# Reshaping a nanobody against a DUF4911 protein

The target is a DUF4911 domain-containing protein from a Phycisphaerae bacterium.

Target sequence: MKTLRFDIHLRRMEVLPRILLLIARLGGTVQAVRAADGRVDLTIETPDEVAHRFGPQIGRIVEVTEVHPLDVAAEAPAGDA

Starting nanobody, numbered sequentially along the chain: QVQLVESGGGSVQAGGSLRLSCAASGSIFSIGFTGWYRQAPGKQRELVAAIISDGSTYYADFVKGRFTISRDNAKNTVYLQMNSLKPEDTAVYYCKALVRLRGGSITYYFYWGQGTQVTVSS

Here is the predicted structure of the unmutated complex.
Amino acid sequence: MKTLRFDIHLRRMEVLPRILLLIARLGGTVQAVRAADGRVDLTIETPDEVAHRFGPQIGRIVEVTEVHPLDVAAEAPAGDA
Amino acid sequence: QVQLVESGGGSVQAGGSLRLSCAASGSIFSIGFTGWYRQAPGKQRELVAAIISDGSTYYADFVKGRFTISRDNAKNTVYLQMNSLKPEDTAVYYCKALVRLRGGSITYYFYWGQGTQVTVSS
């Protein structure tokens, strides 16, 4: 298992649900998401063997403008609320 | 704020059916994603099924074919129809939703329900 974190830039926040469904389809588990103002800070857990696919696949979604890997923080966002 | 309330859990015999509901209340403009998760004792919480705003769905391999997720937008409620239940389905079932609150800002928040127990006897 590997933890990945992304800074994702969206044209519209309504695209976020498609990203979350893609994560599930690729075999990842969303651990945390913080989303506002066209920016998404997304943390996932993934099997090592598919970890390399997440960045490129997220970037292929219509209206995703940028996808940047981030360092995994020692402190995950406090809540899923 | 927003609350998610699960209902419909209970005890059934193997082969039986249950329908779970996740009702969202509060200052909701829209719900973009709802997922049903489950957690059995000693195991990690795992995604069972999800539905997004355009109607697209996802089912985990272990439940595909037996469970159906659906949504009633007028009631802000998502359902999980569980058929052909097995003892292995025994768990607490949680809903998790991505919600846009009413107001001027386009901001999305995740909310969890408190969970509902499903017990399937042999």

Every structure and binding effect described here is computed, not measured.

## Binder loops along the target's helix

Binder Y58 rests on target A24 and R25, and binder L98 on target L16. How does substituting Y to I at position 58 and L to Q at position 98 change affinity?

Prediction: It probably falls sharply. No reliable bound structure emerges. Losing a ring while making a greasy contact polar may weaken packing along the helix.

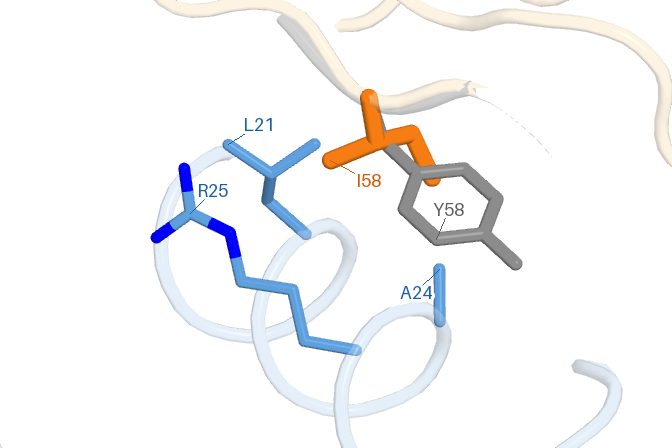
Y to I at position 58, overlaid on the earlier pose, with the old side chain gray, the new one orange and target L21, A24 and R25 blue. In every panel, a dashed line is a polar contact in that particular model; the description keeps to bonds found in a majority of the models.

Binder F33 packs against target L20, while binder Y109 has no steady partner. True or false: F to R at position 33 with Y to G at position 109 would outperform the starting design?

Prediction: False, it would do far worse. Its placement is uncertain, but charged arginine seems a poor neighbor for leucine, and glycine may loosen the binder's CDR3 loop.

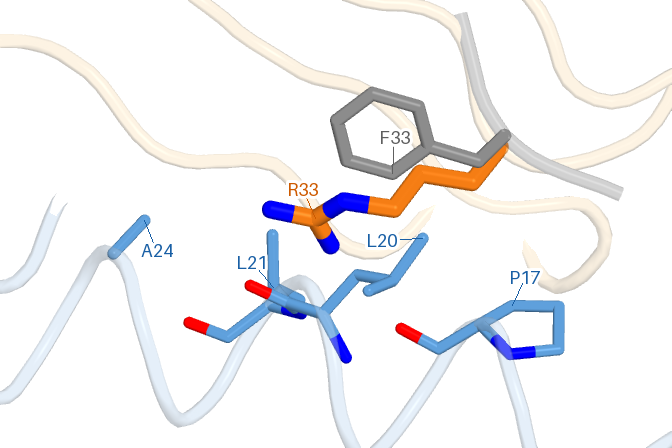
F to R at position 33, overlaid near target P17, L20, L21 and A24.

Binder G32 grazes target P17, and binder F110 lies against target L20, V33 and D80. How do G to Y at position 32 and F to Y at position 110 look for binding?

Prediction: Poor; binding deteriorates. With no dependable pose, neither tyrosine can be singled out.

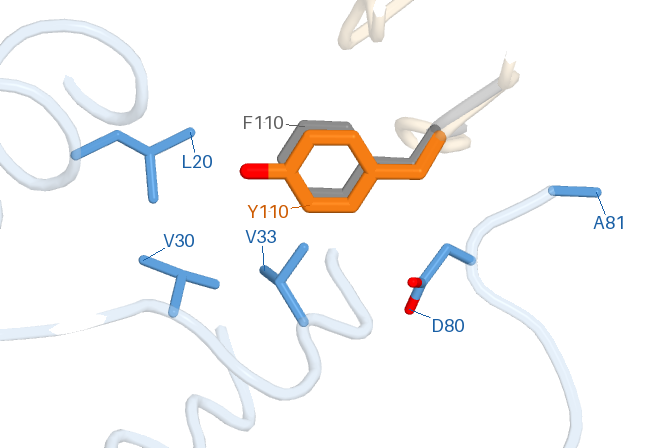
F to Y at position 110, overlaid near target L20, V30, V33, D80 and A81.

Binder S105 makes no lasting contact, while binder Y108 leans on target M13. What should we expect from S to E at position 105 with Y to G at position 108?

Prediction: Binding is likely impaired. The pose is unresolved, though glycine plausibly leaves the target's methionine uncovered.

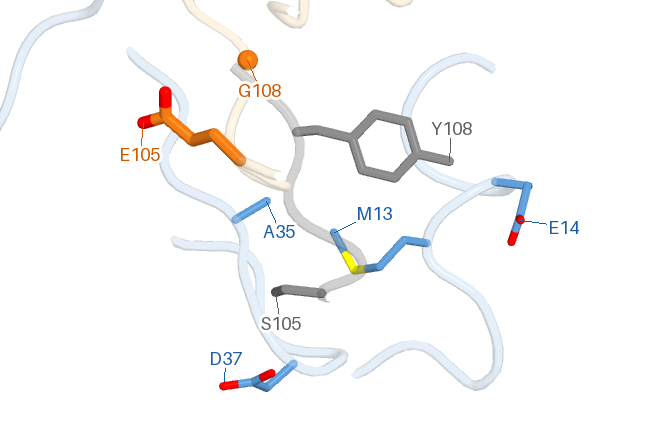
Y to G at position 108 and S to E at position 105, with target M13, E14, A35 and D37.

Binder I52 sits against target P17, R18 and L21, and binder F33 against target L20. What do F to L at position 33 and I to L at position 52 do to affinity?

Prediction: They probably lower it greatly. No convincing complex forms. Both positions stay hydrophobic, which suggests that shape matters too.

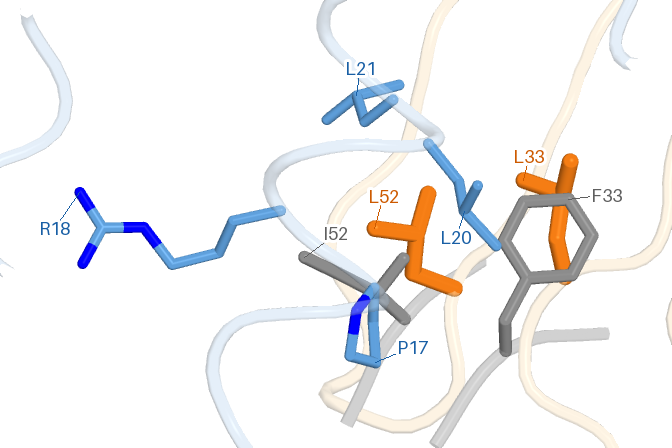
I to L at position 52 and F to L at position 33, with target P17, R18, L20 and L21.

Binder T57 only brushes target L21. True or false: T to R at position 57 would beat the starting design?

Prediction: False, the two would roughly tie. The arginine skims target R25, and binder L47, Y108 and Y109 pick up target A24, L16 and A81, respectively, without evident benefit. The starting design stays.

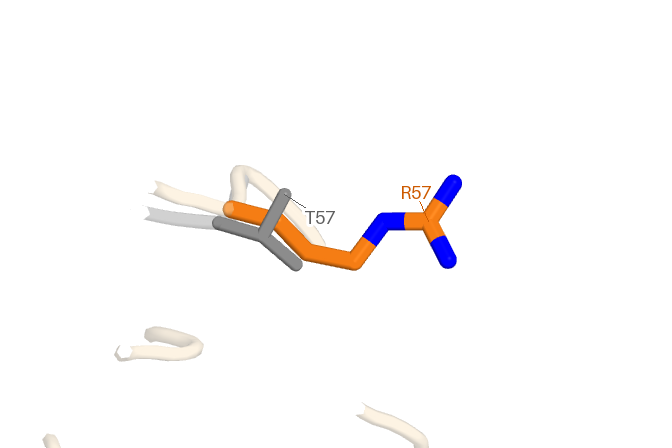
T to R at position 57, with no target residue close enough to draw.

## Around target M13, P17 and R18

Binder D54 forms a salt bridge with target R18, and binder G32 lightly touches target P17. How do G to P at position 32 and D to L at position 54 look?

Prediction: Unfavorable; binding weakens. The new contacts are uncertain, but leucine cannot keep the charge pair, and proline may strain the binder's CDR1 loop.

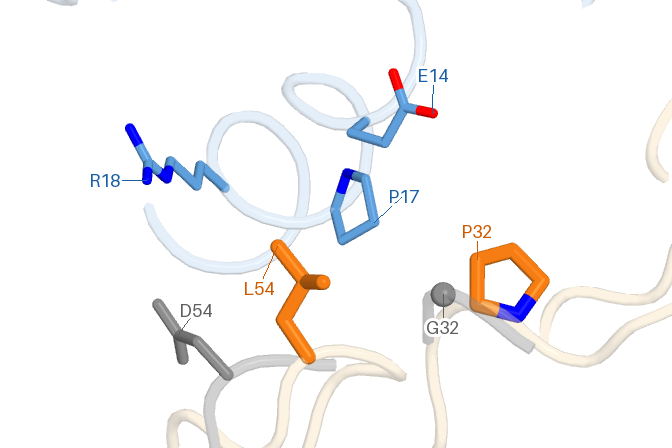
G to P at position 32 and D to L at position 54, with target E14, P17 and R18.

The ring of binder Y108 covers target M13. What is the expected outcome of Y to E at position 108 alone?

Prediction: Binding is likely weaker than in the starting design. No clear pose appears. Methionine presumably prefers a broad aromatic face to a carboxylate.

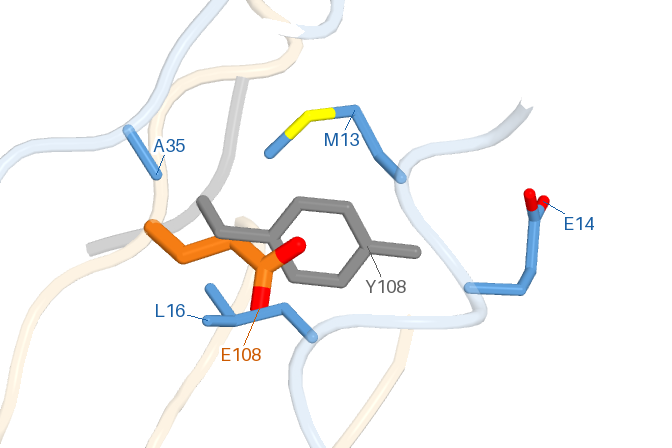
Y to E at position 108, with target M13, E14, L16 and A35.

Binder S56, in CDR2, scarcely reaches target L21. How does S to D at position 56 change affinity?

Prediction: It probably rises. The aspartate forms a salt bridge with target R18, apparently turning a marginal position into a useful charge pair. This variant becomes the best design so far.

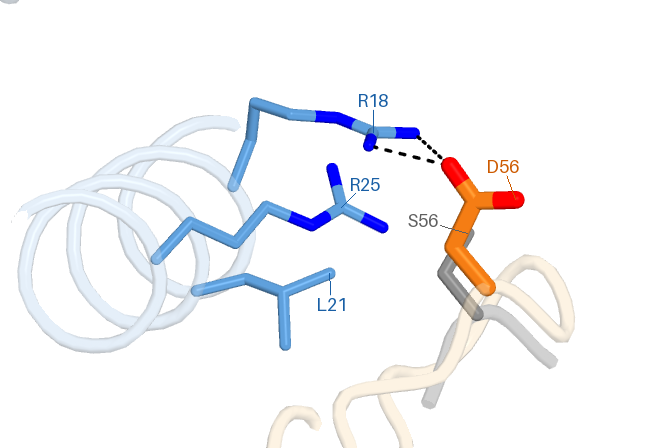
S to D at position 56, with target R18, L21 and R25.

Binder D56 now pairs with target R18. True or false: D to Y at position 56 would outperform the best design so far?

Prediction: False, it would fall far behind. The binder has no settled placement. Tyrosine gives up the negative charge and may also be too bulky.

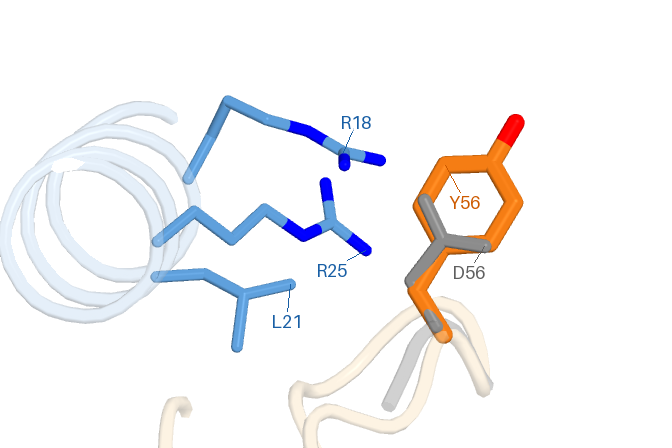
D to Y at position 56, overlaid near target R18, L21 and R25.

Binder G32 grazes target P17, while binder I52 spans target P17, R18 and L21. How do G to M at position 32 and I to V at position 52 look?

Prediction: Poor; binding declines. Methionine reaches target L16 and P17, and binder K96 hydrogen-bonds to the backbone of target V30. However, the shorter valine misses target R18, and binder D54 and D56 lose their salt bridges to it, which may outweigh those gains.

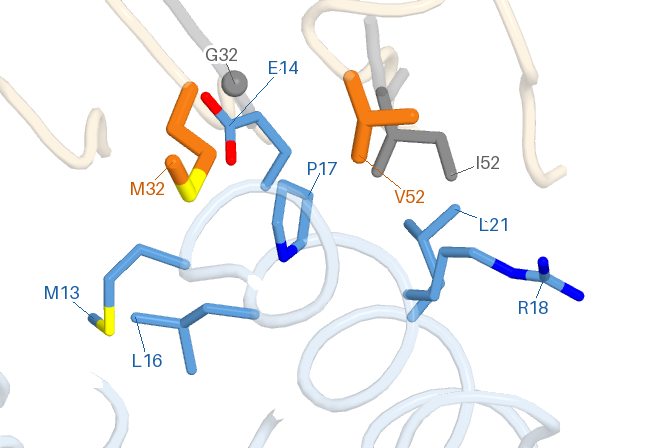
I to V at position 52 and G to M at position 32, with target L16, P17, R18 and L21.

Binder F33 meets target L20, and binder R100 forms a salt bridge with target E14. What should follow from F to K at position 33 with R to E at position 100?

Prediction: Binding is likely much impaired. There is no trustworthy pose, but either change could hurt: one puts charge on a hydrophobic patch, and the other brings like charges together.

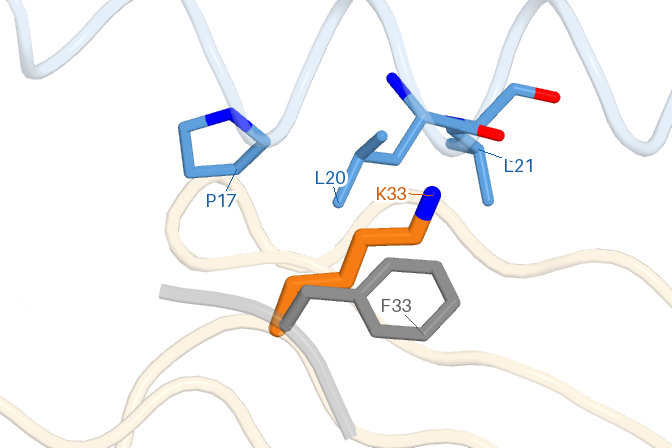
F to K at position 33, overlaid near target P17, L20 and L21.

Binder I106 touches target M13, and binder I52 covers target P17, R18 and L21. How do I to L at position 52 and I to Y at position 106 affect affinity?

Prediction: They probably lower it steeply. The bound arrangement is unclear. Both variants with leucine at 52 fare very badly, hinting that isoleucine's branching fits better, though neither isolates it.

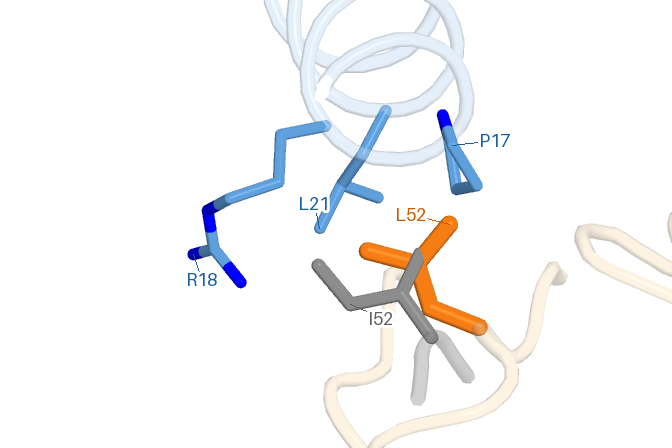
I to L at position 52, with target P17, R18 and L21.

## The target's strand and the helix beside it

Binder T107 skims target A35 and A36, while binder D56 pairs with target R18. True or false: D to G at position 56 with T to F at position 107 would beat the best design so far?

Prediction: False, it would underperform. Phenylalanine settles on target R34, and binder K96 bonds to the backbone of target V30, but glycine merely brushes target L21. The lost salt bridge probably matters more.

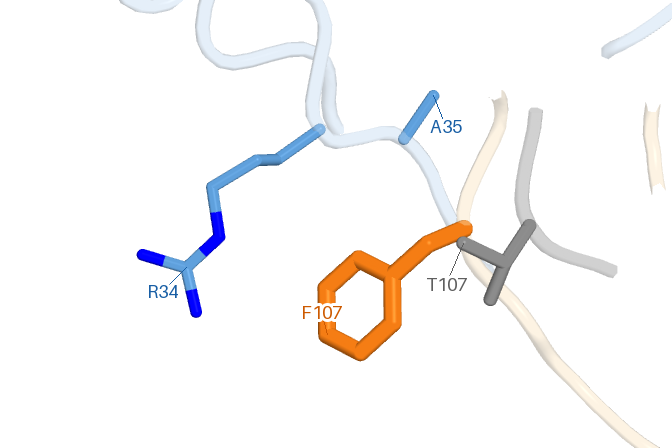
T to F at position 107, with the old binder overlaid on the new pose near target R34 and A35.

Binder Y109 still lacks a steady partner, and binder F110 rests on target L20 and V33. How do Y to E at position 109 and F to Y at position 110 look?

Prediction: Promising; binding improves, and both substitutions carry forward. Binder Y110 adds target V30, while binder E109 makes no stable contact. Binder F33, Q44 and L98 also gain target P17, M1 and V33, respectively. Broader packing may explain the gain. Y110 fares worse in the earlier variant with Y32, so the accompanying changes evidently matter.

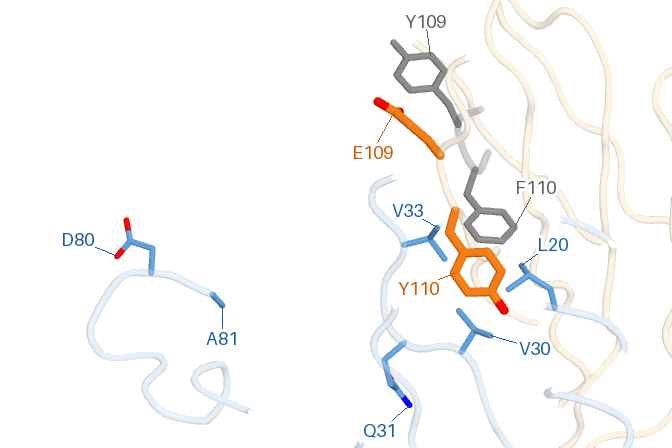
F to Y at position 110 and Y to E at position 109, with target L20, V30, Q31 and V33.

Binder G32 barely reaches target P17, and binder T57 now makes a backbone hydrogen bond to target R25. What is expected from G to E at position 32 with T to N at position 57?

Prediction: Binding is likely improved, and both are kept. Glutamate packs against target P17, and asparagine preserves the backbone bond. Binder F33 and Y108 leave target P17, and Y108 hydrogen-bonds to the backbone of target M13. This rearrangement may suit the helix better, though neither substitution can claim sole credit.

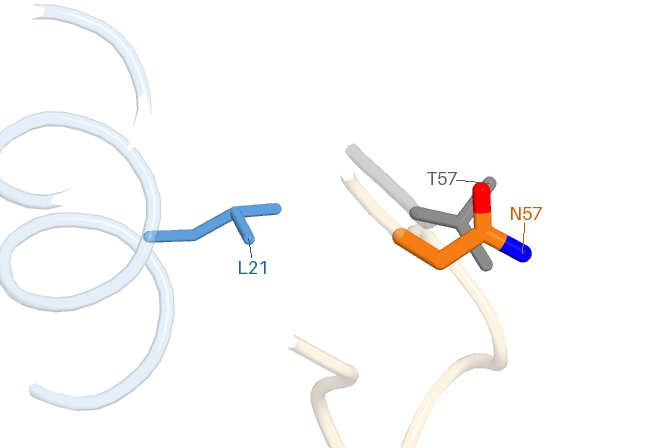
T to N at position 57, with target L21.

Binder K96 hydrogen-bonds to the backbone of target V30, and binder L98 nestles among target L16, P17, L20 and V33. How do K to R at position 96 and L to I at position 98 change affinity?

Prediction: It probably drops sharply. Arginine keeps the bond, but isoleucine touches just target L20 and V30, and the binder shifts. Despite new contacts from binder F33, Y108 and Y110, its E32, Y37 and Q44 lose target P17, T29 and M1, respectively. These conservative changes seem to disturb how the whole binder sits.

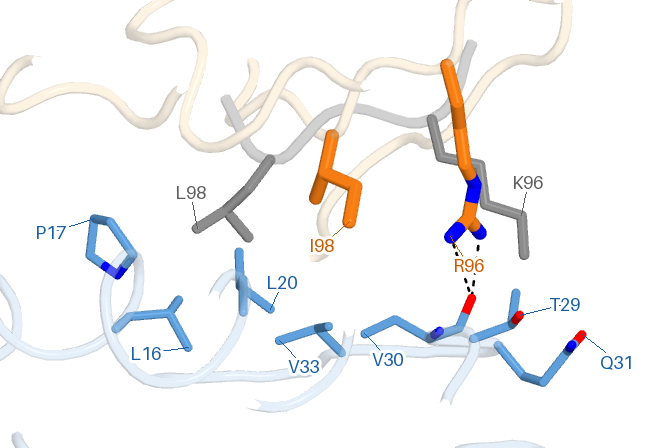
L to I at position 98 and K to R at position 96, with target L16, P17, L20, V30 and V33.

Binder N57 has a backbone bond to target R25. Binder Y108 lies on target M13 and L16 and bonds to that methionine's backbone. True or false: N to Q at position 57 with Y to W at position 108 would outperform the best design so far?

Prediction: False, it would bind less well. Glutamine only grazes target R25. Tryptophan adds target P17 and a backbone-to-backbone bond with target A35, but loses the bond to M13. Binder E32 and L98 lose target P17, and binder F33 loses target L21, so the larger ring may displace its neighbors.

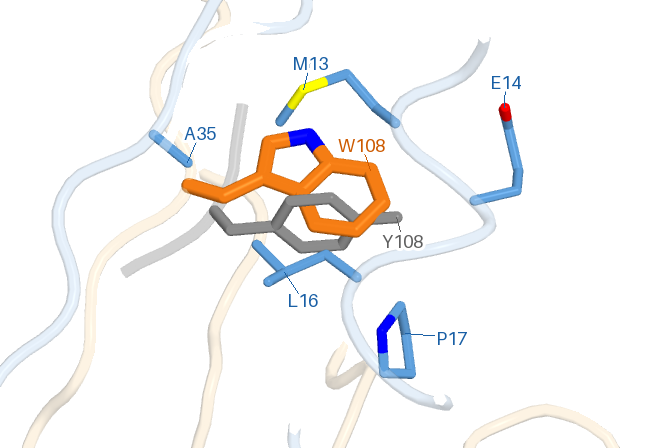
Y to W at position 108, with target M13, E14, L16, P17 and A35.

Binder Y58 rests on target A24 and R25. Binder Y110 contacts target L20, V30, Q31 and V33, hydrogen-bonding to the V30 backbone. How do Y to H at position 58 and Y to W at position 110 look?

Prediction: Promising; binding strengthens, and both are kept. Histidine retains target A24 and R25. Tryptophan covers target L20, V30, A32 and V33 and bonds to the backbone of target Q31. A broad ring with a hydrogen-bond donor plausibly suits this junction of helix and strand, although histidine may contribute too.

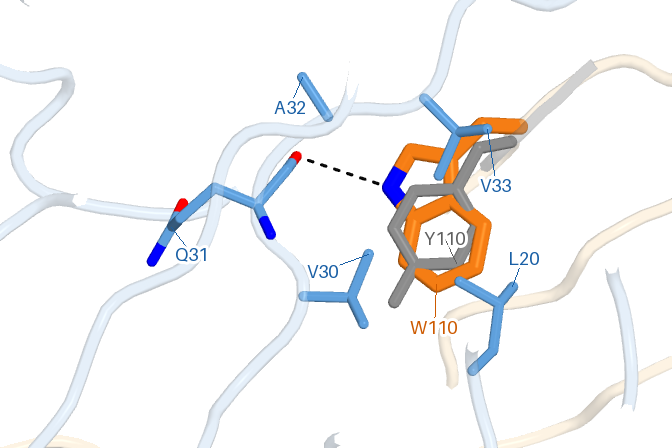
Y to W at position 110, with target L20, V30, Q31, A32 and V33.

## The whole interface

This last variant is the best overall, carrying E32, D56, N57, H58, E109 and W110. Its interface is modelled with confidence, and it is predicted to bind far better than the start.

Final sequence: QVQLVESGGGSVQAGGSLRLSCAASGSIFSIEFTGWYRQAPGKQRELVAAIISDGDNHYADFVKGRFTISRDNAKNTVYLQMNSLKPEDTAVYYCKALVRLRGGSITYEWYWGQGTQVTVSS

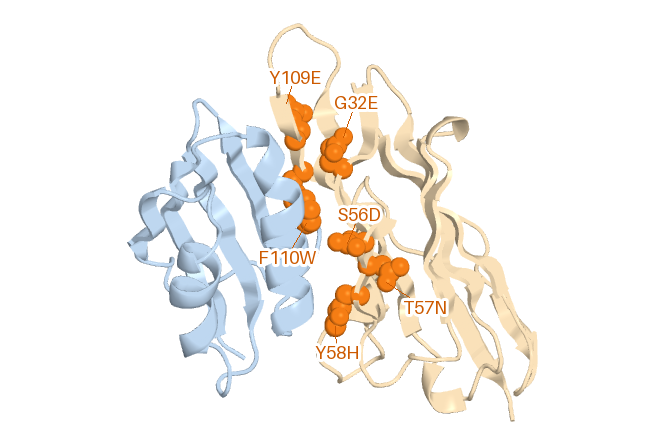
The final complex, with the target pale blue, the binder pale orange and side chains that differ from the start as orange spheres.

The predictions favor closely fitted hydrophobic cover for target L16, P17, L20 and L21, supplied by binder F33, I52 and L98. They also favor aromatic rings that can donate hydrogen bonds: binder W110 against the target strand from V30 to V33, and binder Y108, alongside I106, at target M13.

Around that core, polar side chains fit. Binder E32 meets target P17, binder N57 and H58 meet target R25, and framework residues Y37 and Q44 reach target T29 and M1. Aspartate at binder position 56 is the only substitution predicted to help on its own, although its salt bridge to target R18 is not among the final modelled contacts.

The predictions disfavor removing that aspartate or the ring at binder position 108. On the evidence of paired substitutions, they also argue against positive charge at binder position 33, losing the native charges at 54 and 100, and even modest reshaping at 52 or 98.